Designing a minibinder against a fungal alcohol dehydrogenase-like domain

How can a small helical protein cover a surface where aromatic rings lie among polar groups and positively charged side chains? Burying nonpolar surface is generally favorable, but polar groups stripped of water need new partners. That is the problem posed by this target, an alcohol dehydrogenase-like N-terminal domain-containing protein from sordariomyceta. All structures and binding effects described here come from computation, not experiment.

Target sequence: MSTQRNHDGLVLVGARVPYEVRKFPTVSPTGDEIRVNVKWTASTPLDLHQADGGLLVEYPMRTGSTGAGIVVEVGPDVKHFKIGDRVFGFAHQKPEWKTHQEYATAPEWVFGKVR

Starting binder, 94 residues: SLDELLEQLEKLAEDFDEKMQKLSENKGEYTDEQLAQLVQIGGLLFDMQAIIKEMRKRAREQGKSDEKREKLFDELERQQQERMQRFWNRVFNQ

Each trial makes substitutions in the template, the best binder so far, and is compared with it. Substitutions are carried forward only where stated, and residues belong to the binder unless labelled as the target's.

1. What follows from Leu35Ala and Gly42Ala in helix 2, where Leu35 rests against target Trp40 and Val114, and Gly42 grazes target Thr66, Phe88 and Phe90? Prediction: Computed binding falls sharply, and no reliable complex emerges. Lost nonpolar contact at 35, crowding at 42, or both may be responsible.

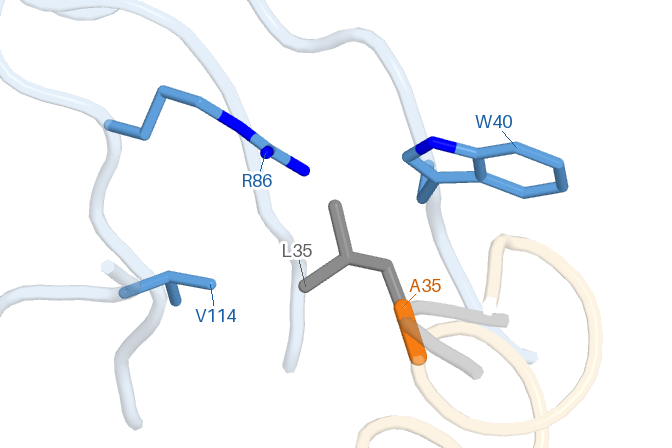
Leu35Ala beside target Trp40, Arg86 and Val114, with the old side chain gray, the new one orange and target residues blue. Only one of the repeated predictions is pictured each time, with dashes for its possible hydrogen bonds; the text follows the consensus of the predictions, so the two can differ.

2. Val39 nestles among target Trp40, Gly67, Ala68, Phe88 and their neighbors, while Arg58, also in helix 2, has no steady partner. How do Val39Ile and Arg58Tyr fare? Prediction: The design ranks far lower and cannot be placed with confidence. Isoleucine may overfill a snug site, though its effect is not isolated.

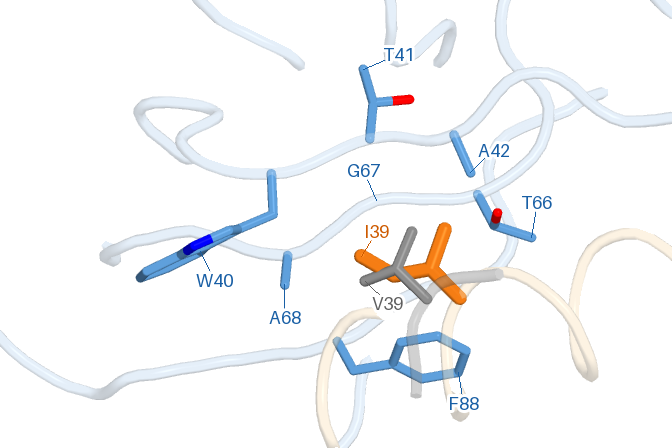
Val39Ile among target Trp40, Gly67, Ala68 and Phe88.

3. What do the loop substitutions Lys27Glu, Tyr30Phe and Asn93Asp do? Of the old residues, only Tyr30 has steady contacts, hydrogen-bonding through its backbone to target Arg86 and Arg115. Prediction: The modelled interface improves, and this becomes the template. Phe30 keeps those bonds, Glu27 brushes target Arg115, and Asp93 pairs backbones with target Lys113. Added negative charge plausibly suits this basic patch.

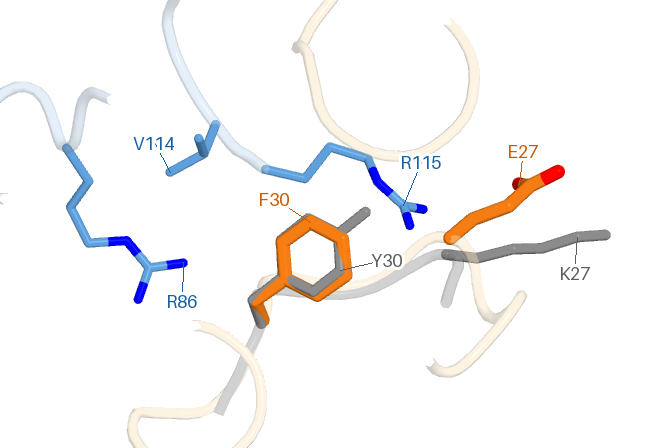
Tyr30Phe and Lys27Glu near target Arg86 and Arg115.

4. Near the binder's C terminus, Val91 contacts target Val114 and Arg115, Phe92 covers target Phe88, Gly112 and Val114, and Asp93 bonds to target Lys113. What of Val91Phe, Phe92Tyr and Asp93Ser? Prediction: Computed binding goes down. These positions lose their backbone hydrogen bonds and their hold on target Val114, suggesting a poorly seated tail.

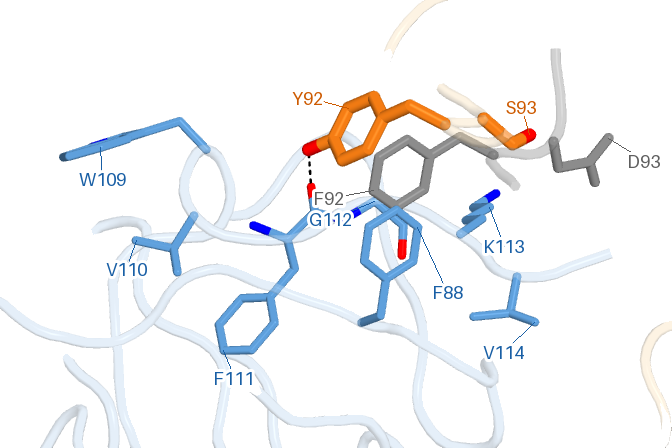
Phe92Tyr and Asp93Ser near target Phe88, Gly112 and Lys113.

5. Loop residue Glu29 leans on target Arg115, Leu38 in helix 2 meets target Phe88, and Trp88 in helix 3 has no steady partner. Do Glu29Pro, Leu38Ile and Trp88Phe change the ranking? Prediction: The design ranks higher and becomes the template. Binder Phe88 and Phe46 now reach target Phe90 as Phe87 leaves it, while Pro29 and Ile38 make only light contact. Rearranged aromatic packing or a stiffer loop could explain the gain.

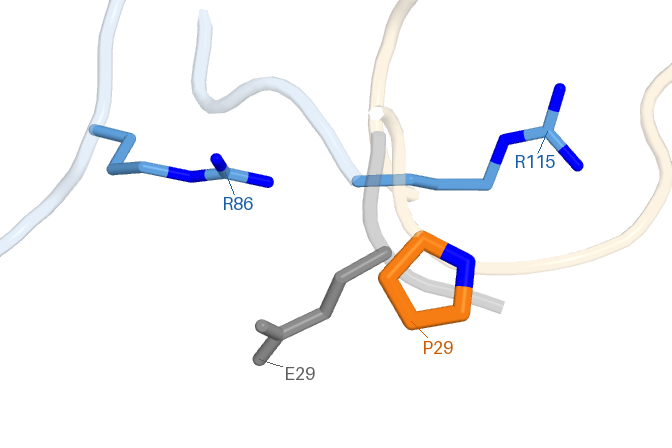
Glu29Pro near target Arg86 and Arg115.

6. What happens with Gln8His, Gly42Thr and Asp93Glu? Gln8 in helix 1 skims target His49, Gly42 lies near target Thr66, Phe88 and Phe90, and Asp93 contacts target Lys113 and Arg115. Prediction: Computed binding drops steeply, leaving no dependable arrangement. As in trial 1, a side chain at 42 may lack room.

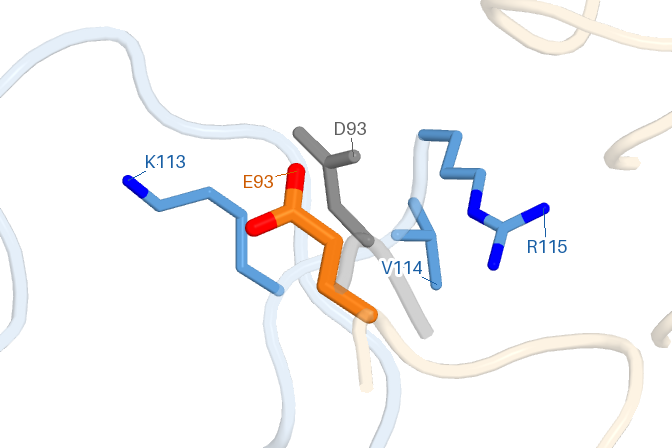
Asp93Glu beside target Lys113 and Arg115.

7. Pro29 and Phe30 adjoin target Arg86 and Arg115, and Leu35 sits against target Trp40, Arg86 and Val114. How do Pro29Phe, Phe30Leu and Leu35Phe compare? Prediction: The modelled interface deteriorates greatly. Phe29 meets target Arg115, but Leu30 loses the backbone pairing with it, and Phe35 trades target Arg86 for Ala68. The bulkier rings may displace the loop.

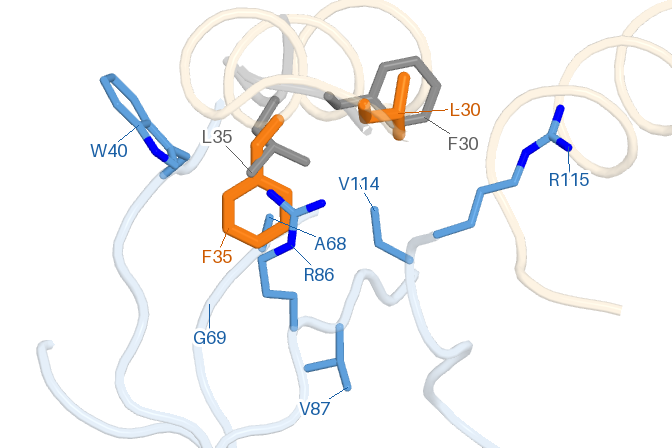
Leu35Phe and Phe30Leu near target Trp40, Arg86, Val114 and Arg115.

8. What comes of Ala36Ile, Val39Asn and Met84Gln? Ala36 grazes target Trp40, Val39 fills the site beside it, and Met84 in helix 3 touches target Phe90. Prediction: The set is predicted to weaken binding greatly. Ile36 packs against target Trp40, Asn39 hydrogen-bonds to target Gly67 but loses target Ala42 and Ala68, and Gln84 disengages. Polar amides probably replace nonpolar packing poorly.

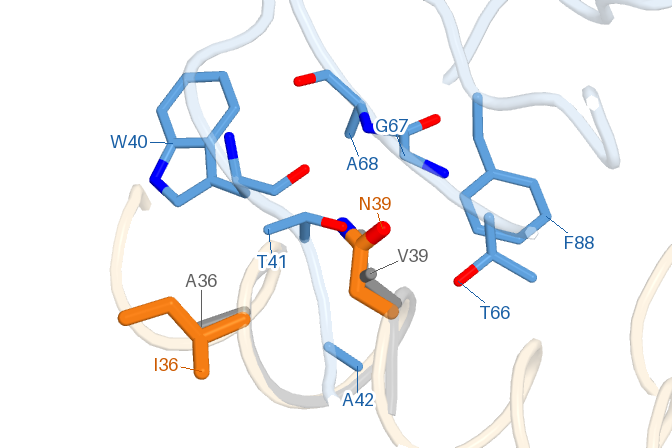
Val39Asn and Ala36Ile near target Trp40, Gly67 and Phe88.

9. Phe87 in helix 3 rests on target Phe88, and Asp93 pairs backbones with target Lys113. Where do Phe87Val and Asp93Asn rank? Prediction: They rank lower. Both new residues make only glancing contact, and the backbone bond disappears. Shorter reach at 87 and lost charge at 93 are both plausible causes.

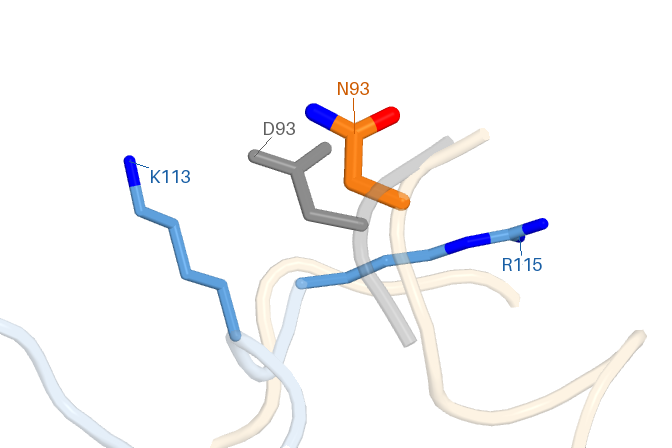
Asp93Asn beside target Lys113 and Arg115.

10. What is the effect of Phe46Met and Phe92Pro? Phe46 in helix 2 contacts target Leu46, Ser65, Phe90 and His92, while binder Phe92 covers target Phe88, Gly112 and Val114. Prediction: Computed binding declines. Met46 keeps its partners except target Leu46, whereas Pro92 merely brushes target Lys113. Losing the tail's ring seems the likelier cost.

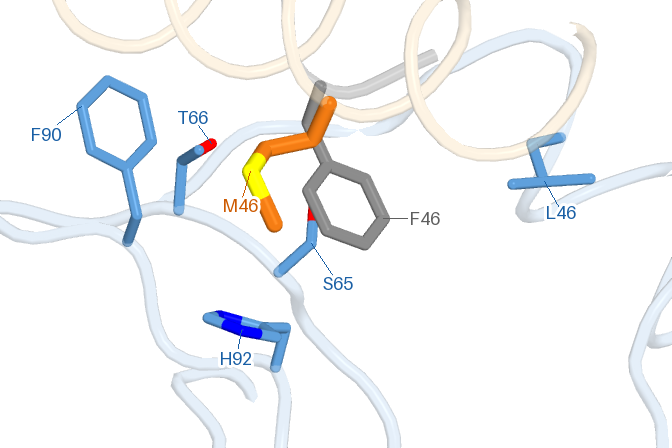
Phe46Met among target Leu46, Ser65, Phe90 and His92.

11. In helix 2, Asp32 contacts target Trp40 and Ile38 skims target Phe88, while Asp93 lies against target Lys113 and Arg115. What about Asp32Tyr, Ile38Ala and Asp93Leu? Prediction: This design ranks far lower. Most contacts persist, and Leu93 even adds target Val114, so contacts alone do not explain the drop. Removing two negative charges may matter against a target with a basic patch.

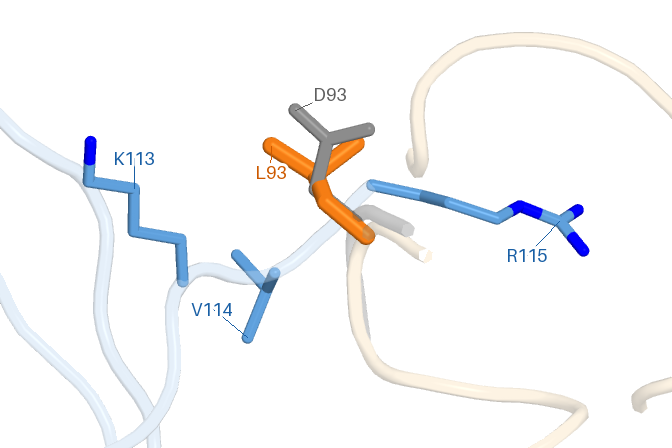
Asp93Leu beside target Lys113, Val114 and Arg115.

12. Glu27 and Phe30 lie by target Arg115, and Asp93 by target Lys113 and Arg115. What if Glu27Lys, Phe30Tyr and Asp93Asn restore the starting residues? Prediction: The modelled interface deteriorates. The backbone bonds survive, although Asn93 no longer packs against target Lys113. This reversal of trial 3 supports a role for charge without excluding one for the tyrosine hydroxyl.

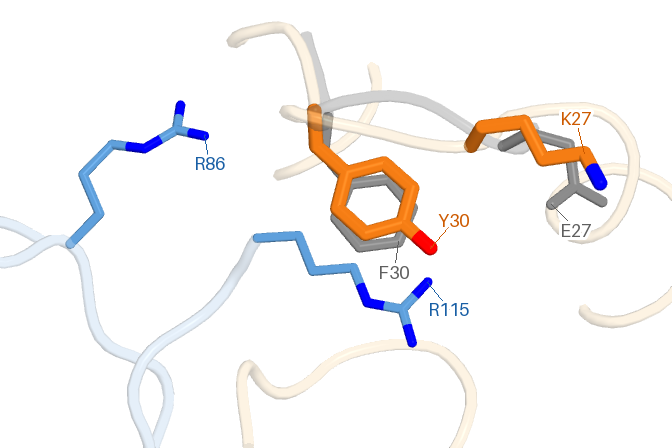
Phe30Tyr and Glu27Lys near target Arg86 and Arg115.

13. How do Phe16Gly, Gly42Met and Gly43Ser fare? Phe16 in helix 1 has no lasting target contact, and both glycines lightly touch the surface around target Thr66. Prediction: Computed binding plunges, with no trustworthy placement of the binder. New side chains may push helix 2 away from the target, and glycine at 16 may destabilize the fold.

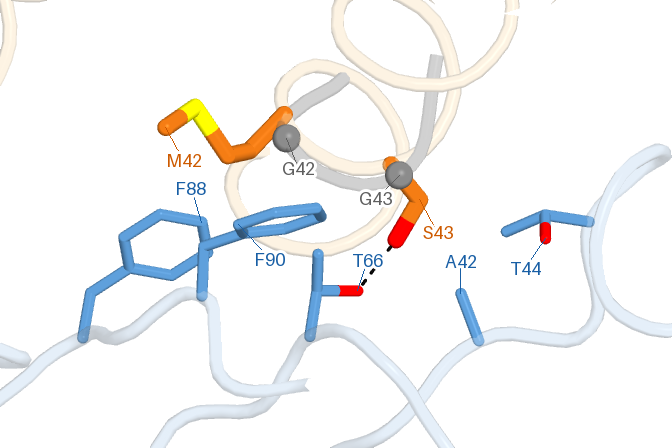
Gly42Met and Gly43Ser near target Thr44, Thr66, Phe88 and Phe90.

14. Leu35 and Val91 both touch target Val114, and Asp93 bonds to target Lys113. What follows from Leu35Trp, Val91Asp and Asp93Tyr? Prediction: They are predicted to weaken binding severely, and the bound arrangement is uncertain. Tryptophan may be too large at 35, but either of the other substitutions could also unseat the tail.

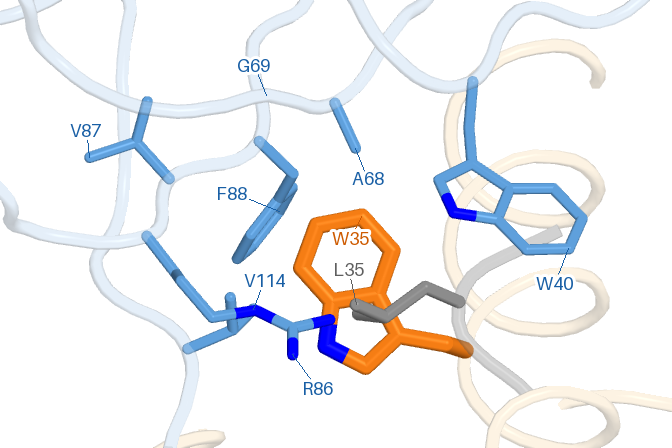
Leu35Trp among target Trp40, Arg86 and Val114.

15. What do Ala36Phe and Phe92Gln do, given that Ala36 grazes target Trp40 and Phe92 covers target Phe88, Gly112 and Val114? Prediction: The pair ranks lower. Phe36 settles against target Trp40, but Gln92 retains only target Gly112, and Val39 loses target Phe88. The new ring apparently fails to compensate for the packing lost elsewhere.

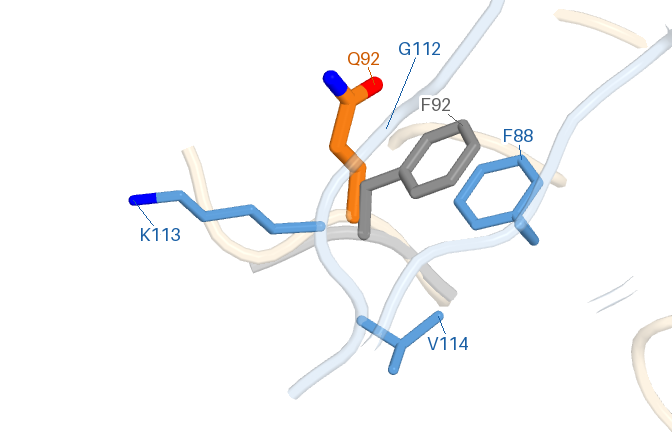
Phe92Gln near target Phe88, Gly112 and Val114.

16. Gln8 skims target His49, and Phe46 contacts target Leu46, Ser65, Phe90 and His92. What comes of Gln8Phe with Phe46Met? Prediction: Computed binding goes up, and this becomes the template. Phe8 lies against target Pro45, Leu46, His49 and Leu55, with Leu5 and Leu12 joining the same patch, while Met46 again releases target Leu46. The wider nonpolar coverage by helix 1 probably helps, although neither substitution is tested alone.

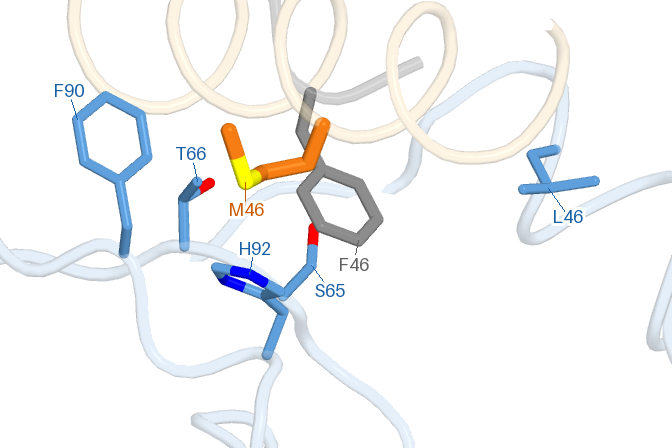
Phe46Met among target Leu46, Ser65, Phe90 and His92.

17. In helix 2, Gln40 rests on target Ala42, and Ile51 brushes target Leu55 and Leu56. How do Gln40Arg and Ile51Gln compare? Prediction: The modelled interface deteriorates. Arg40 makes only faint contact, Gln51 has no steady partner, and Leu5 and Phe8 lose packing. Ile51 may help support the nonpolar cluster involving helix 1.

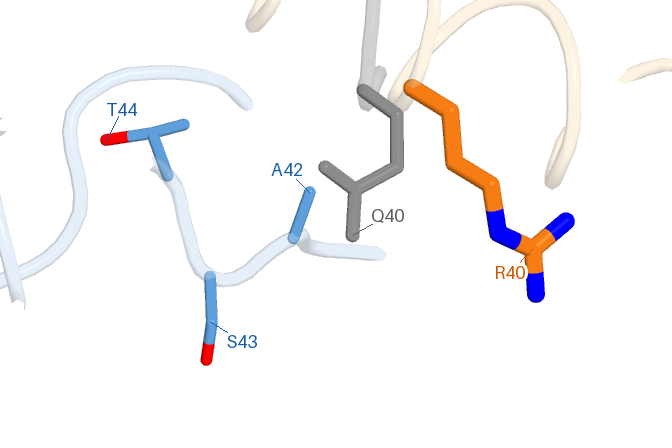
Gln40Arg beside target Ala42, Ser43 and Thr44.

18. What happens with Ile38Leu, Leu44Phe and Glu54Ala in helix 2, where the old residues touch target Phe88, Pro45 and Leu56, respectively? Prediction: The design ranks far lower. Each new residue keeps the same partner, so the contacts leave this result unexplained.

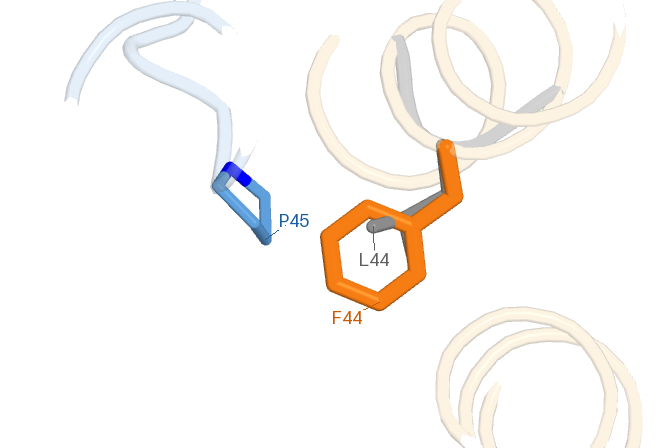
Leu44Phe beside target Pro45.

The best design is the template from trial 16, which ranks far higher than the start and has a confidently predicted interface. It carries Gln8Phe, Lys27Glu, Glu29Pro, Tyr30Phe, Leu38Ile, Phe46Met, Trp88Phe and Asn93Asp.

Final binder: SLDELLEFLEKLAEDFDEKMQKLSENEGPFTDEQLAQIVQIGGLLMDMQAIIKEMRKRAREQGKSDEKREKLFDELERQQQERMQRFFNRVFDQ

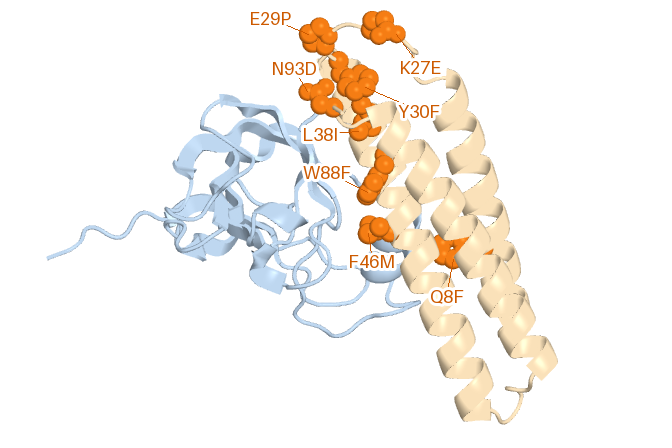
The final complex, with the target pale blue, the binder pale orange and side chains that differ from the start as orange spheres.

What does this target want from a binder? Because substitutions always come in groups, single-position preferences are inferences. The predictions favor a closely fitted helix 2, with medium-sized aliphatic Leu35 and compact Val39 beside target Trp40, and glycines at 42 and 43 near target Thr66. Asp47, never varied, supplies hydrogen bonds to target Thr44 and Leu46.

Around that center, they favor nonpolar coverage: Phe87 and Phe92 on target Phe88; Met46, Met84 and binder Phe88 on target Phe90; and Phe8, flanked by Leu5 and Leu12, on the patch around target Pro45 and Leu55. Near the target's basic Arg86, Lys113 and Arg115, they favor backbone hydrogen bonds from Phe30 and Asp93, with acidic side chains at 27 and 93, the latter best kept as aspartate.

The predictions argue against adding side chains at 42 and 43, resizing 35, making 39 larger or polar, replacing Phe92, and removing negative charge beside the target's basic patch.